Biochemist: How does a binder cover exposed hydrophobic side chains when lysine, arginine and acidic residues lie right beside them? That is the problem at this site on a nucleotidyltransferase domain-containing protein from Eubacteriales.

The target sequence, possibly a single domain, is: MMFGINKKILDEIVYILSTDENIVNAYIFGSRARGDFKDYSDIDIALFVEDGNRSSTIAVDINEINCIYKFDIVMIKESTTKELLDNIRRDGVKIYQRS

The starting nanobody is: QVQLAETGGGLVQPGGARTLSCAASESNIKIAVMGWYRQAPGKPRELVAEIGAGGNTTYGDSLKGRFTISRDNAANTVNLQMNNLAPEDTALYYCNAIIIKNYEIPEYWGQGTQVTVSS

The two are predicted to dock like this:
């Protein structure tokens, strides 16, 4: 079970990401990526997009998956905090890349 | 490859002032954070100041009030105004940048510029 996430749920996340051509790649970061998570830990997902000004339903779609997990989805921009950028650089694991 | 070029180092008298400047080699890149670190002989590298694209700043604990960081986003340059310099400020000062490029977050360092405060 990667990241402590049920494989079926992880596959569903990846499928949802693949439905939006604006998403170039995605990373899980934070405790789920480090392996020091608790059962109740959020699943932190960072998205790299082609057009940062384009609106997206991805966060809503992922949060509507029928599961016990809580997702925290962030789009990476110039204004993203250094702390968040450092967390992704240090611990991030790529789960999706647009084909 | 992005390169960071520091200028403004040199010898300065105690109580004096200096402005360090750092420019990124590429003009069409989005730099999320620019900043300055320093390393004195025998000591670990420490944060001096950093500034985000939105203008938010962070300073090293003992440096606030004497040092001011500013940034020109159009020119991809960062400046460090240092006032009331003392011998303990003698160090190699490094420019640092965190960039969002090619859907990744690379970090770059300059080669450093020496600031020496005479005793």
């Amino acid at each position: 079970m990667m990241f402590g996430i049920n494989k079926k749920i992880l596959d569903e996340i990846v499928y949802i990401l693949s439905t939006d051509e604006n998403i170039v790649n995605a990373y899980i970061f934070g405790s789920r990526a480090r392996g020091d998570f608790k059962d109740y830990s959020d699943i932190d997902i960072a998205l790299f997009v082609e057009d940062g000004n384009r609106s997206s339903t991805i966060a809503v779609d992922i949060n509507e998956i029928n599961c016990i997990y809580k997702f925290d989805i962030v789009m990476i921009k110039e204004s993203t905090t250094k702390e968040l950028l450092d967390n992704i650089r240090r611990d991030g694991v790529k789960i999706y890349q647009r084909s | 490859q992005v390169q960071l070029a520091e200028t403004g180092g040199g010898l300065v008298q105690p109580g004096g002032a200096r402005t360090l400047s750092c420019a990124a080699s590429e003009s069409n890149i989005k730099i999320a954070v620019m900043g300055w670190y320093r390393q004195a002989p025998g000591k670990p590298r420490e944060l001096v100041a950093e500034i985000g694209a939105g203008g938010n700043t962070t300073y090293g604990d003992s440096l606030k009030g004497r040092f001011t960081i500013s940034r020109d986003n159009a020119a991809n340059t960062v400046n460090l105004q240092m006032n009331n310099l003392a011998p303990e400020d003698t160090a190699l000062y490094y420019c640092n940048a965190i960039i969002i490029k090619n859907y990744e977050i690379p970090e770059y360092w300059g080669q450093g510029t020496q600031v020496t405060v005479s005793s």

Structural biologist: All structures and outcomes here come from prediction, with nothing measured. Numbering is sequential along each chain, without an antibody scheme.

In the nanobody's CDR3, Y103 lies against target V24, F48, V49 and E50, I105 against target F48, L85, I88 and R89, and I100 against target I76 and K77. Other binder residues meet the target's charged E78, K82 and R89. Each step modifies the incumbent, the best design so far.

Biochemist: What does K101Y do?

Structural biologist: It is predicted to impair binding. Binder K101 has no stable target contact, and the tyrosine variant cannot be placed reliably, so the contacts do not explain the loss.

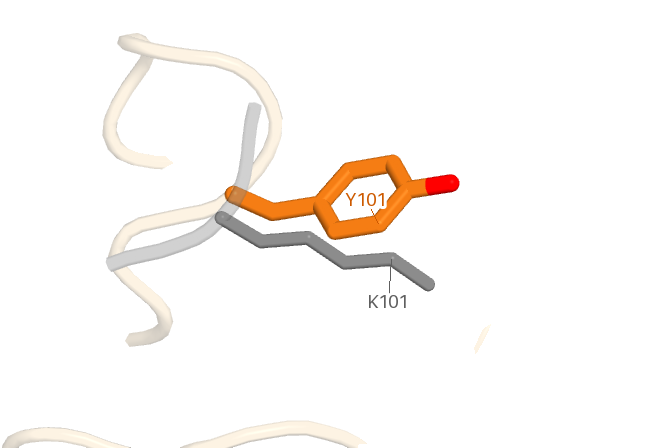
K101Y has no target residue near enough to draw; close-ups show old side chains in gray, new ones in orange and target residues in blue. Only one of the repeated predictions is pictured each time, with dashes for its possible hydrogen bonds; the discussion ignores those that don't recur across predictions.

Biochemist: What about I98R, Y103L and I105M together?

Structural biologist: Predicted binding is much weaker, with no dependable pose. Binder I98 touches target K82, which might repel arginine, but both broad contacts around target F48 also change, so the blame cannot be assigned.

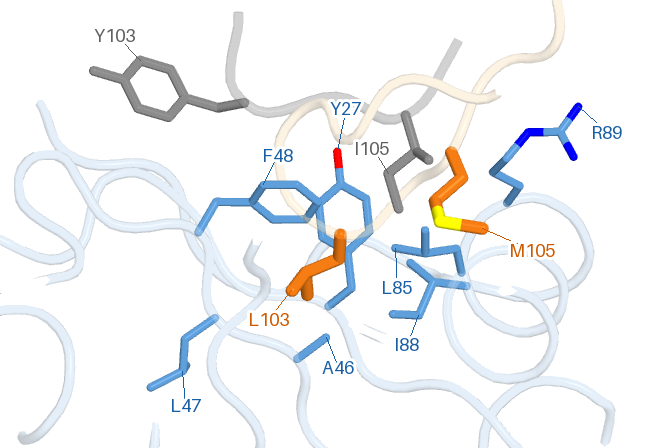
Y103L and I105M, overlaid on the earlier pose, near target F48, L85, I88 and R89.

Biochemist: And I98Q, I100A and Y103W?

Structural biologist: The predicted effect is strongly negative, and the pose is uncertain. Alanine may fall short of target I76 and K77, while tryptophan may crowd the tyrosine's site. Neither effect is separable from I98Q.

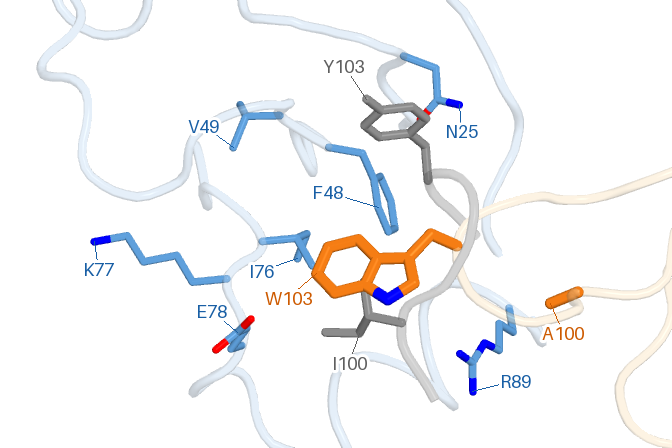
Y103W and I100A with target F48, V49, I76 and K77.

Biochemist: How does K30N with Y103D fare?

Structural biologist: That variant is predicted to bind far more weakly and has no reliable placement. It removes a positive charge beside target E78 and swaps a ring for an acid near target E50. Either could be costly.

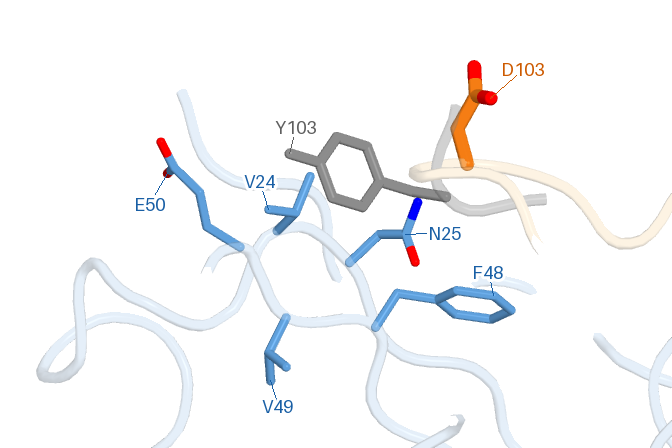
Y103D, overlaid on the earlier pose, beside target V24, F48, V49 and E50.

Biochemist: What happens with I105W alone?

Structural biologist: Predicted binding is greatly reduced. The isoleucine fits among target F48, L85 and I88, where a rigid indole may be too bulky, though no trustworthy pose confirms a clash.

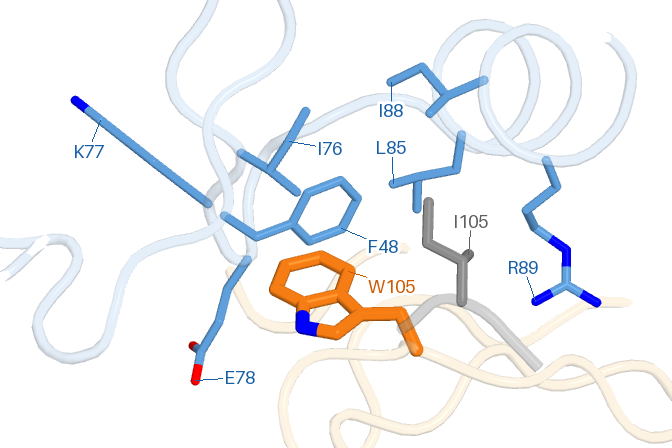
I105W among target F48, L85, I88 and R89.

Biochemist: And Y103R?

Structural biologist: It is predicted to impair binding severely, leaving the pose unresolved. Arginine could in principle pair with target E50, but it probably replaces the ring poorly against target V24, F48 and V49.

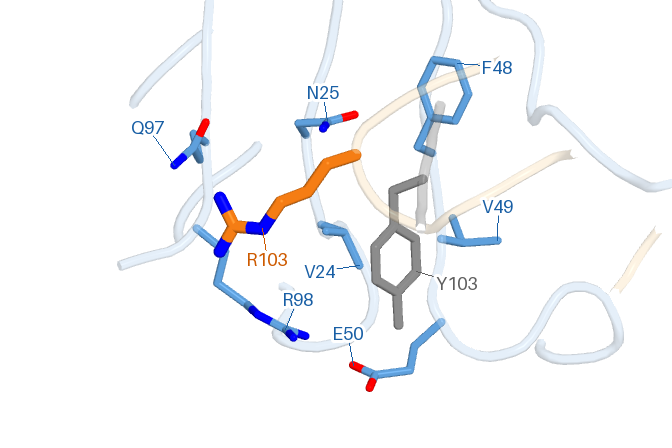
Y103R near target V24, F48, V49 and E50.

Biochemist: What about A32R in CDR1?

Structural biologist: Predicted binding is much weaker. The alanine only grazes target E78 and L85. There may be no room for arginine, but without a reliable pose that remains a guess.

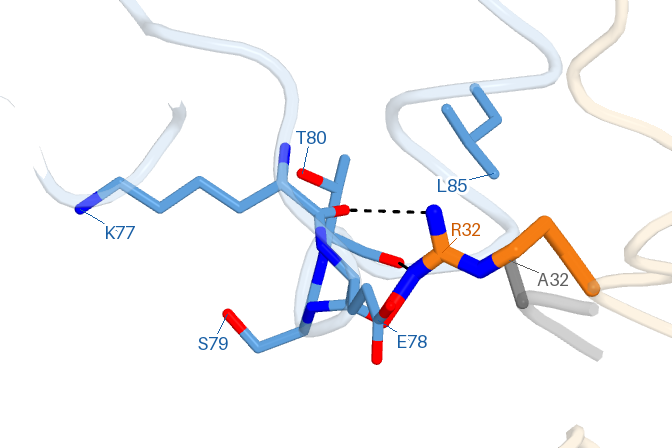
A32R beside target K77, E78 and L85.

Biochemist: The next step combines K30R, I98L and E107D.

Structural biologist: The predicted effect is negative, with uncertain placement. The original residues meet target E78, K82 and R89, respectively. A shorter acid might strain the salt bridge to R89, although no substitution is isolated here.

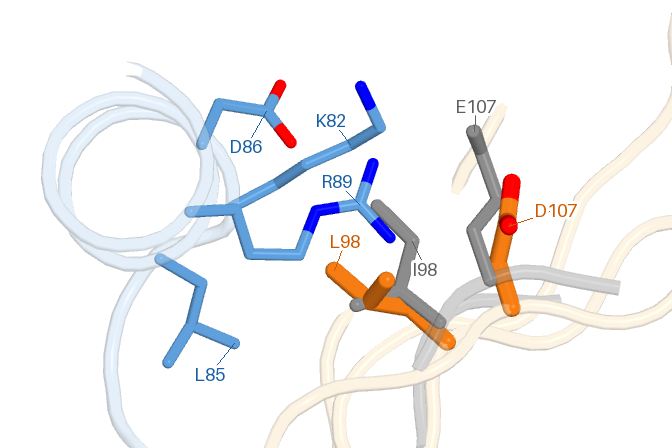
I98L and E107D with target K82, L85, D86 and R89.

Biochemist: What does Y103L do by itself?

Structural biologist: Predicted binding is sharply reduced, and no convincing pose emerges. Leucine is hydrophobic too, so the surface around target V24 and F48 seems to need something more, perhaps tyrosine's shape or reach.

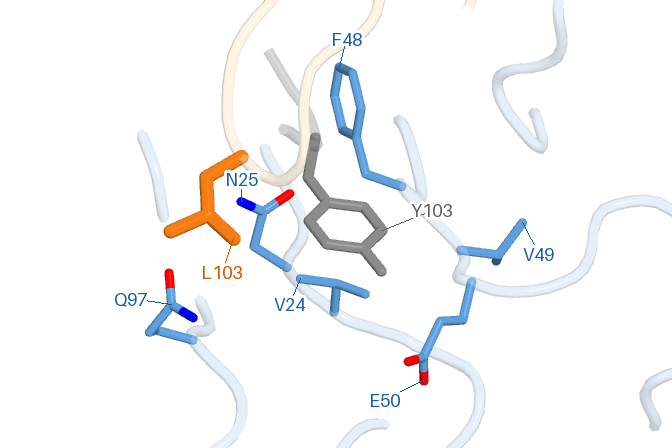
Y103L against target V24, F48, V49 and E50.

Biochemist: And I31R with I105L?

Structural biologist: The pair is predicted to impair binding greatly, and the geometry is unclear. Binder I31 only brushes target E78 but may support its own loop, while leucine alters the branching against target F48 and L85. Either might be responsible.

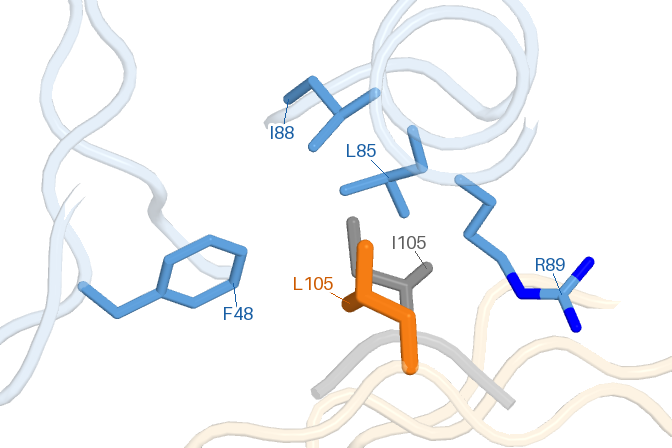
I105L among target F48, L85, I88 and R89.

Biochemist: How about V33D?

Structural biologist: Predicted binding is essentially unchanged. Aspartate rests against target K82 as valine does, with no salt bridge despite the opposite charges. The incumbent keeps valine.

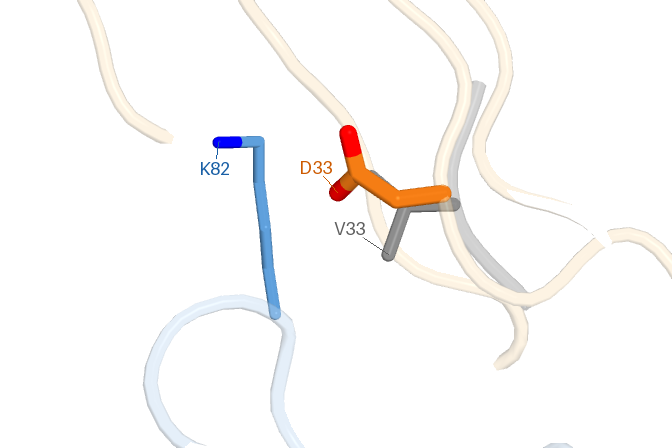
V33D beside target K82.

Biochemist: What comes of A53Y with I100E?

Structural biologist: This variant is predicted to bind much more weakly, without a clear pose. Binder A53 touches target E78, where tyrosine may not fit, and glutamate could put a charge against hydrophobic target I76.

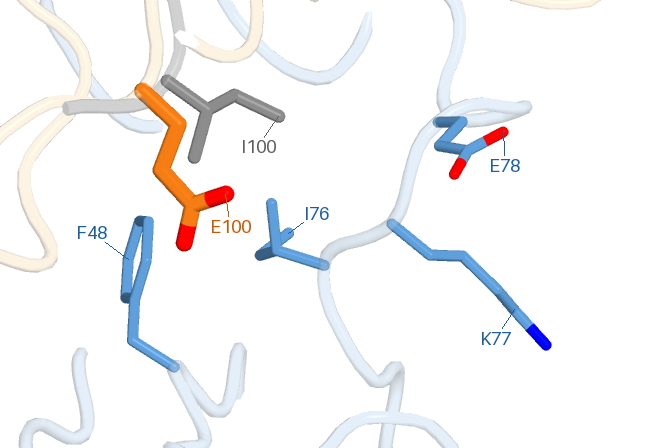
I100E near target F48, I76, K77 and E78.

Biochemist: And K30F with I105V?

Structural biologist: Predicted binding is weaker and the placement doubtful. Losing the lysine beside target E78 could matter, as could shortening the side chain facing target F48 and I88.

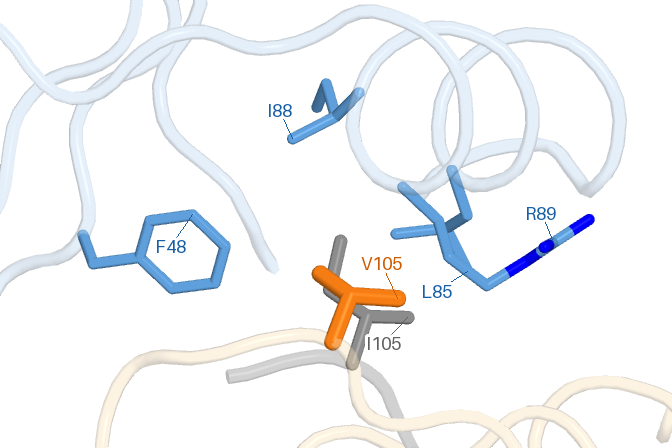
I105V with target F48, L85, I88 and R89.

Biochemist: What does I100M do?

Structural biologist: Its predicted effect is strongly negative. The methionine variant has no settled pose, but I infer that target I76 and K77 suit isoleucine's compact, branched shape.

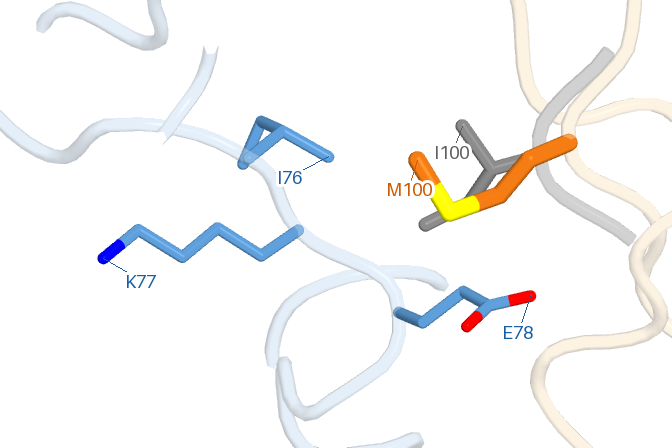
I100M beside target I76, K77 and E78.

Biochemist: And Y103S?

Structural biologist: Predicted binding is far weaker, again with an unreliable pose. Serine keeps a hydroxyl but presumably cannot span target V24, F48 and V49. The starting design remains the incumbent.

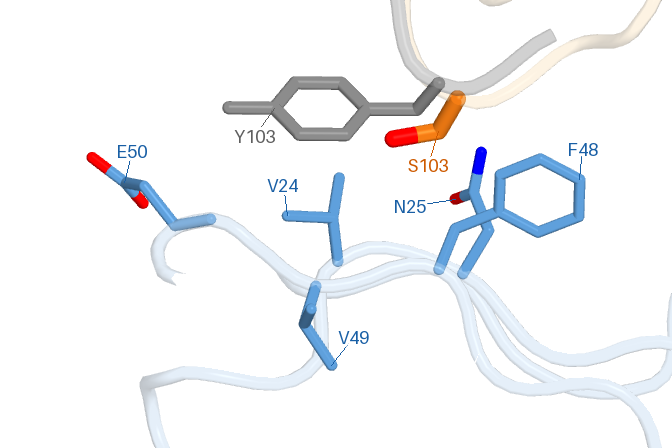
Y103S near target V24, F48, V49 and E50.

Biochemist: What about the binder's E50D together with I98L?

Structural biologist: Predicted binding is improved, and both substitutions are carried forward. Binder D50 stays against target K82, while residue 98 moves from that lysine to target R89. Binder I100 gains target L85, although binder I105 loses its backbone hydrogen bond to R89. The repacking may outweigh that loss, but neither substitution can be credited alone.

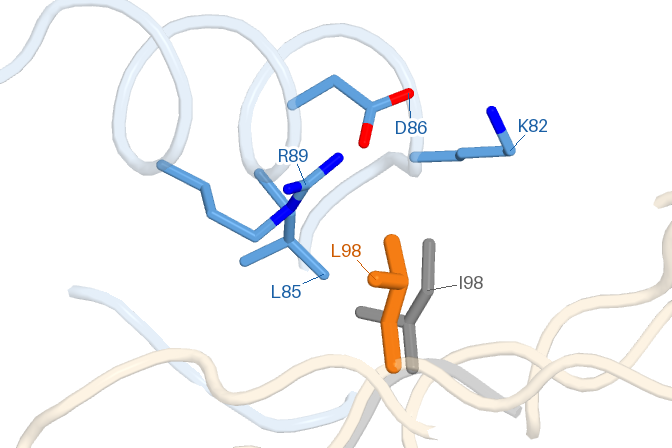
I98L with target K82, L85, D86 and R89.

Biochemist: How do G54D, N96E and I105F fare on that background?

Structural biologist: The variant is predicted to bind more tightly and becomes the incumbent. Binder positions 54 and 96 gain their first steady contacts: D54 hydrogen-bonds to the backbone of target K82, and E96 forms a salt bridge with target R89. Binder F105 keeps target F48, L85 and I88, gives up R89 and reaches Y27 and I76.

Binder D50 also gains salt bridges to target R89 and R90, while coming close to the like-charged target D86. Packing is lost between binder I100 and target K77, and between binder E107 and target R89. Charge pairing and wider hydrophobic coverage may both contribute.

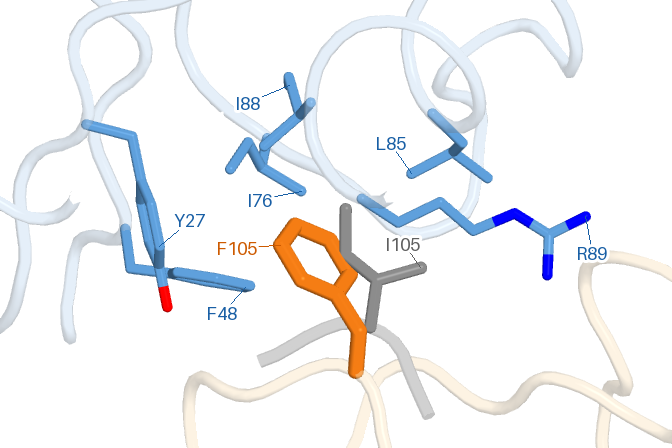
I105F among target Y27, F48, I76, L85 and I88.

Biochemist: And F105M?

Structural biologist: Predicted binding is stronger, so methionine stays. It touches target F48, I88 and R89, giving up the ring's contacts with Y27, I76 and L85. Binder L98 picks up target L85, while binder I100 and Y103 leave target F48. A flexible chain may let the loop settle better, though the contacts alone do not establish why. Its earlier showing came alongside Y103L, which is heavily penalized by itself.

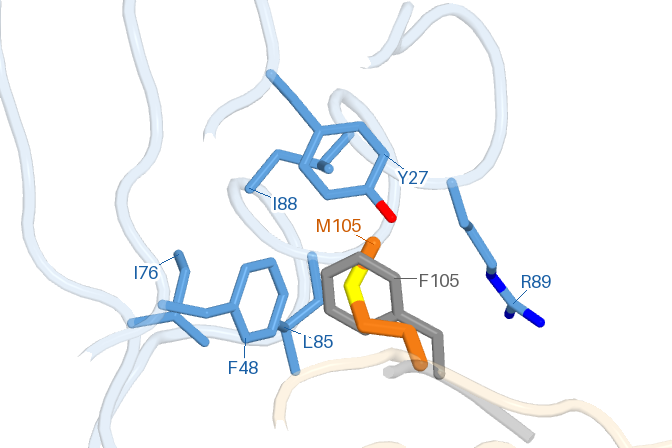
F105M with target Y27, F48, I88 and R89.

Biochemist: What about T57Q, E96S and Y103Q?

Structural biologist: Together they are predicted to impair binding greatly, and the incumbent stands. Binder residue 57 only skims target K82 either way, but S96 loses the salt bridge to target R89. Binder Q103 keeps target V24 and a backbone hydrogen bond to target N25, yet loses target V49 and E50. Binder E104 also loses hydrogen bonds to target N25 and Y27, and binder L98 leaves target L85. The substitutions at 96 and 103 are the likelier causes.

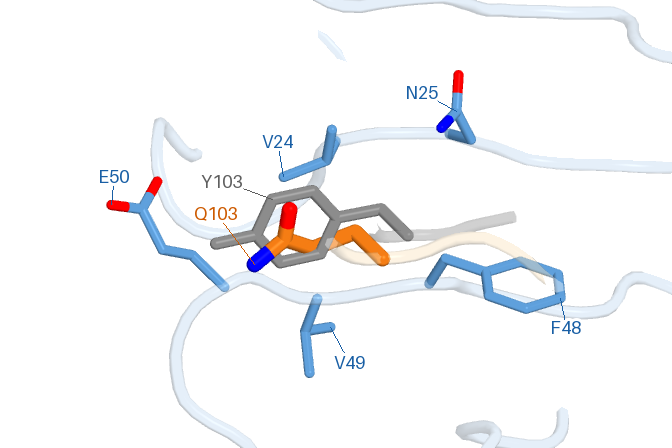
Y103Q beside target V24, N25, V49 and E50.

Biochemist: Which design comes out best overall?

Structural biologist: The one carrying E50D, G54D, N96E, I98L and I105M. Its predicted binding is much stronger than the starting design's, with moderate confidence in the modelled interface.

Its sequence is: QVQLAETGGGLVQPGGARTLSCAASESNIKIAVMGWYRQAPGKPRELVADIGADGNTTYGDSLKGRFTISRDNAANTVNLQMNNLAPEDTALYYCEALIIKNYEMPEYWGQGTQVTVSS

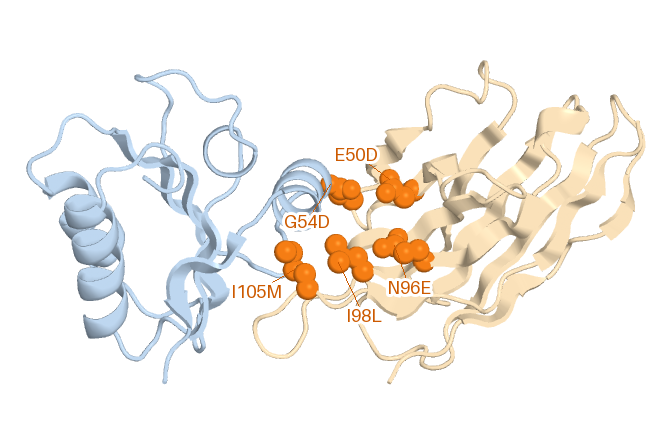
The final complex, with the target pale blue, the binder pale orange and side chains that differ from the start as orange spheres.

Biochemist: So what does this target want from a binder?

Structural biologist: The predictions favor a closely fitted hydrophobic CDR3 bordered by acids. In the binder, that means tyrosine at 103 against target V24, V49 and E50, isoleucine at 100 against target I76 and L85, leucine at 98 against target L85 and R89, and methionine at 105 against target F48, I88 and R89.

Around them, binder D50, E96 and E107 pair with target R89, binder D50 and D54 engage target K82, and binder E104 meets target N25, Y27 and K94. Support for these acids and for L98 comes from contacts and grouped substitutions, so their individual worth is uncertain.

The predictions disfavor every tested replacement of binder Y103 or I100, some tried only in combination, as well as tryptophan at 105, arginine at 32 and tyrosine at 101. A nearby opposite charge is not enough, as V33D and Y103R suggest. The favored designs add charges that form salt bridges or hydrogen bonds while keeping the hydrophobic patch covered.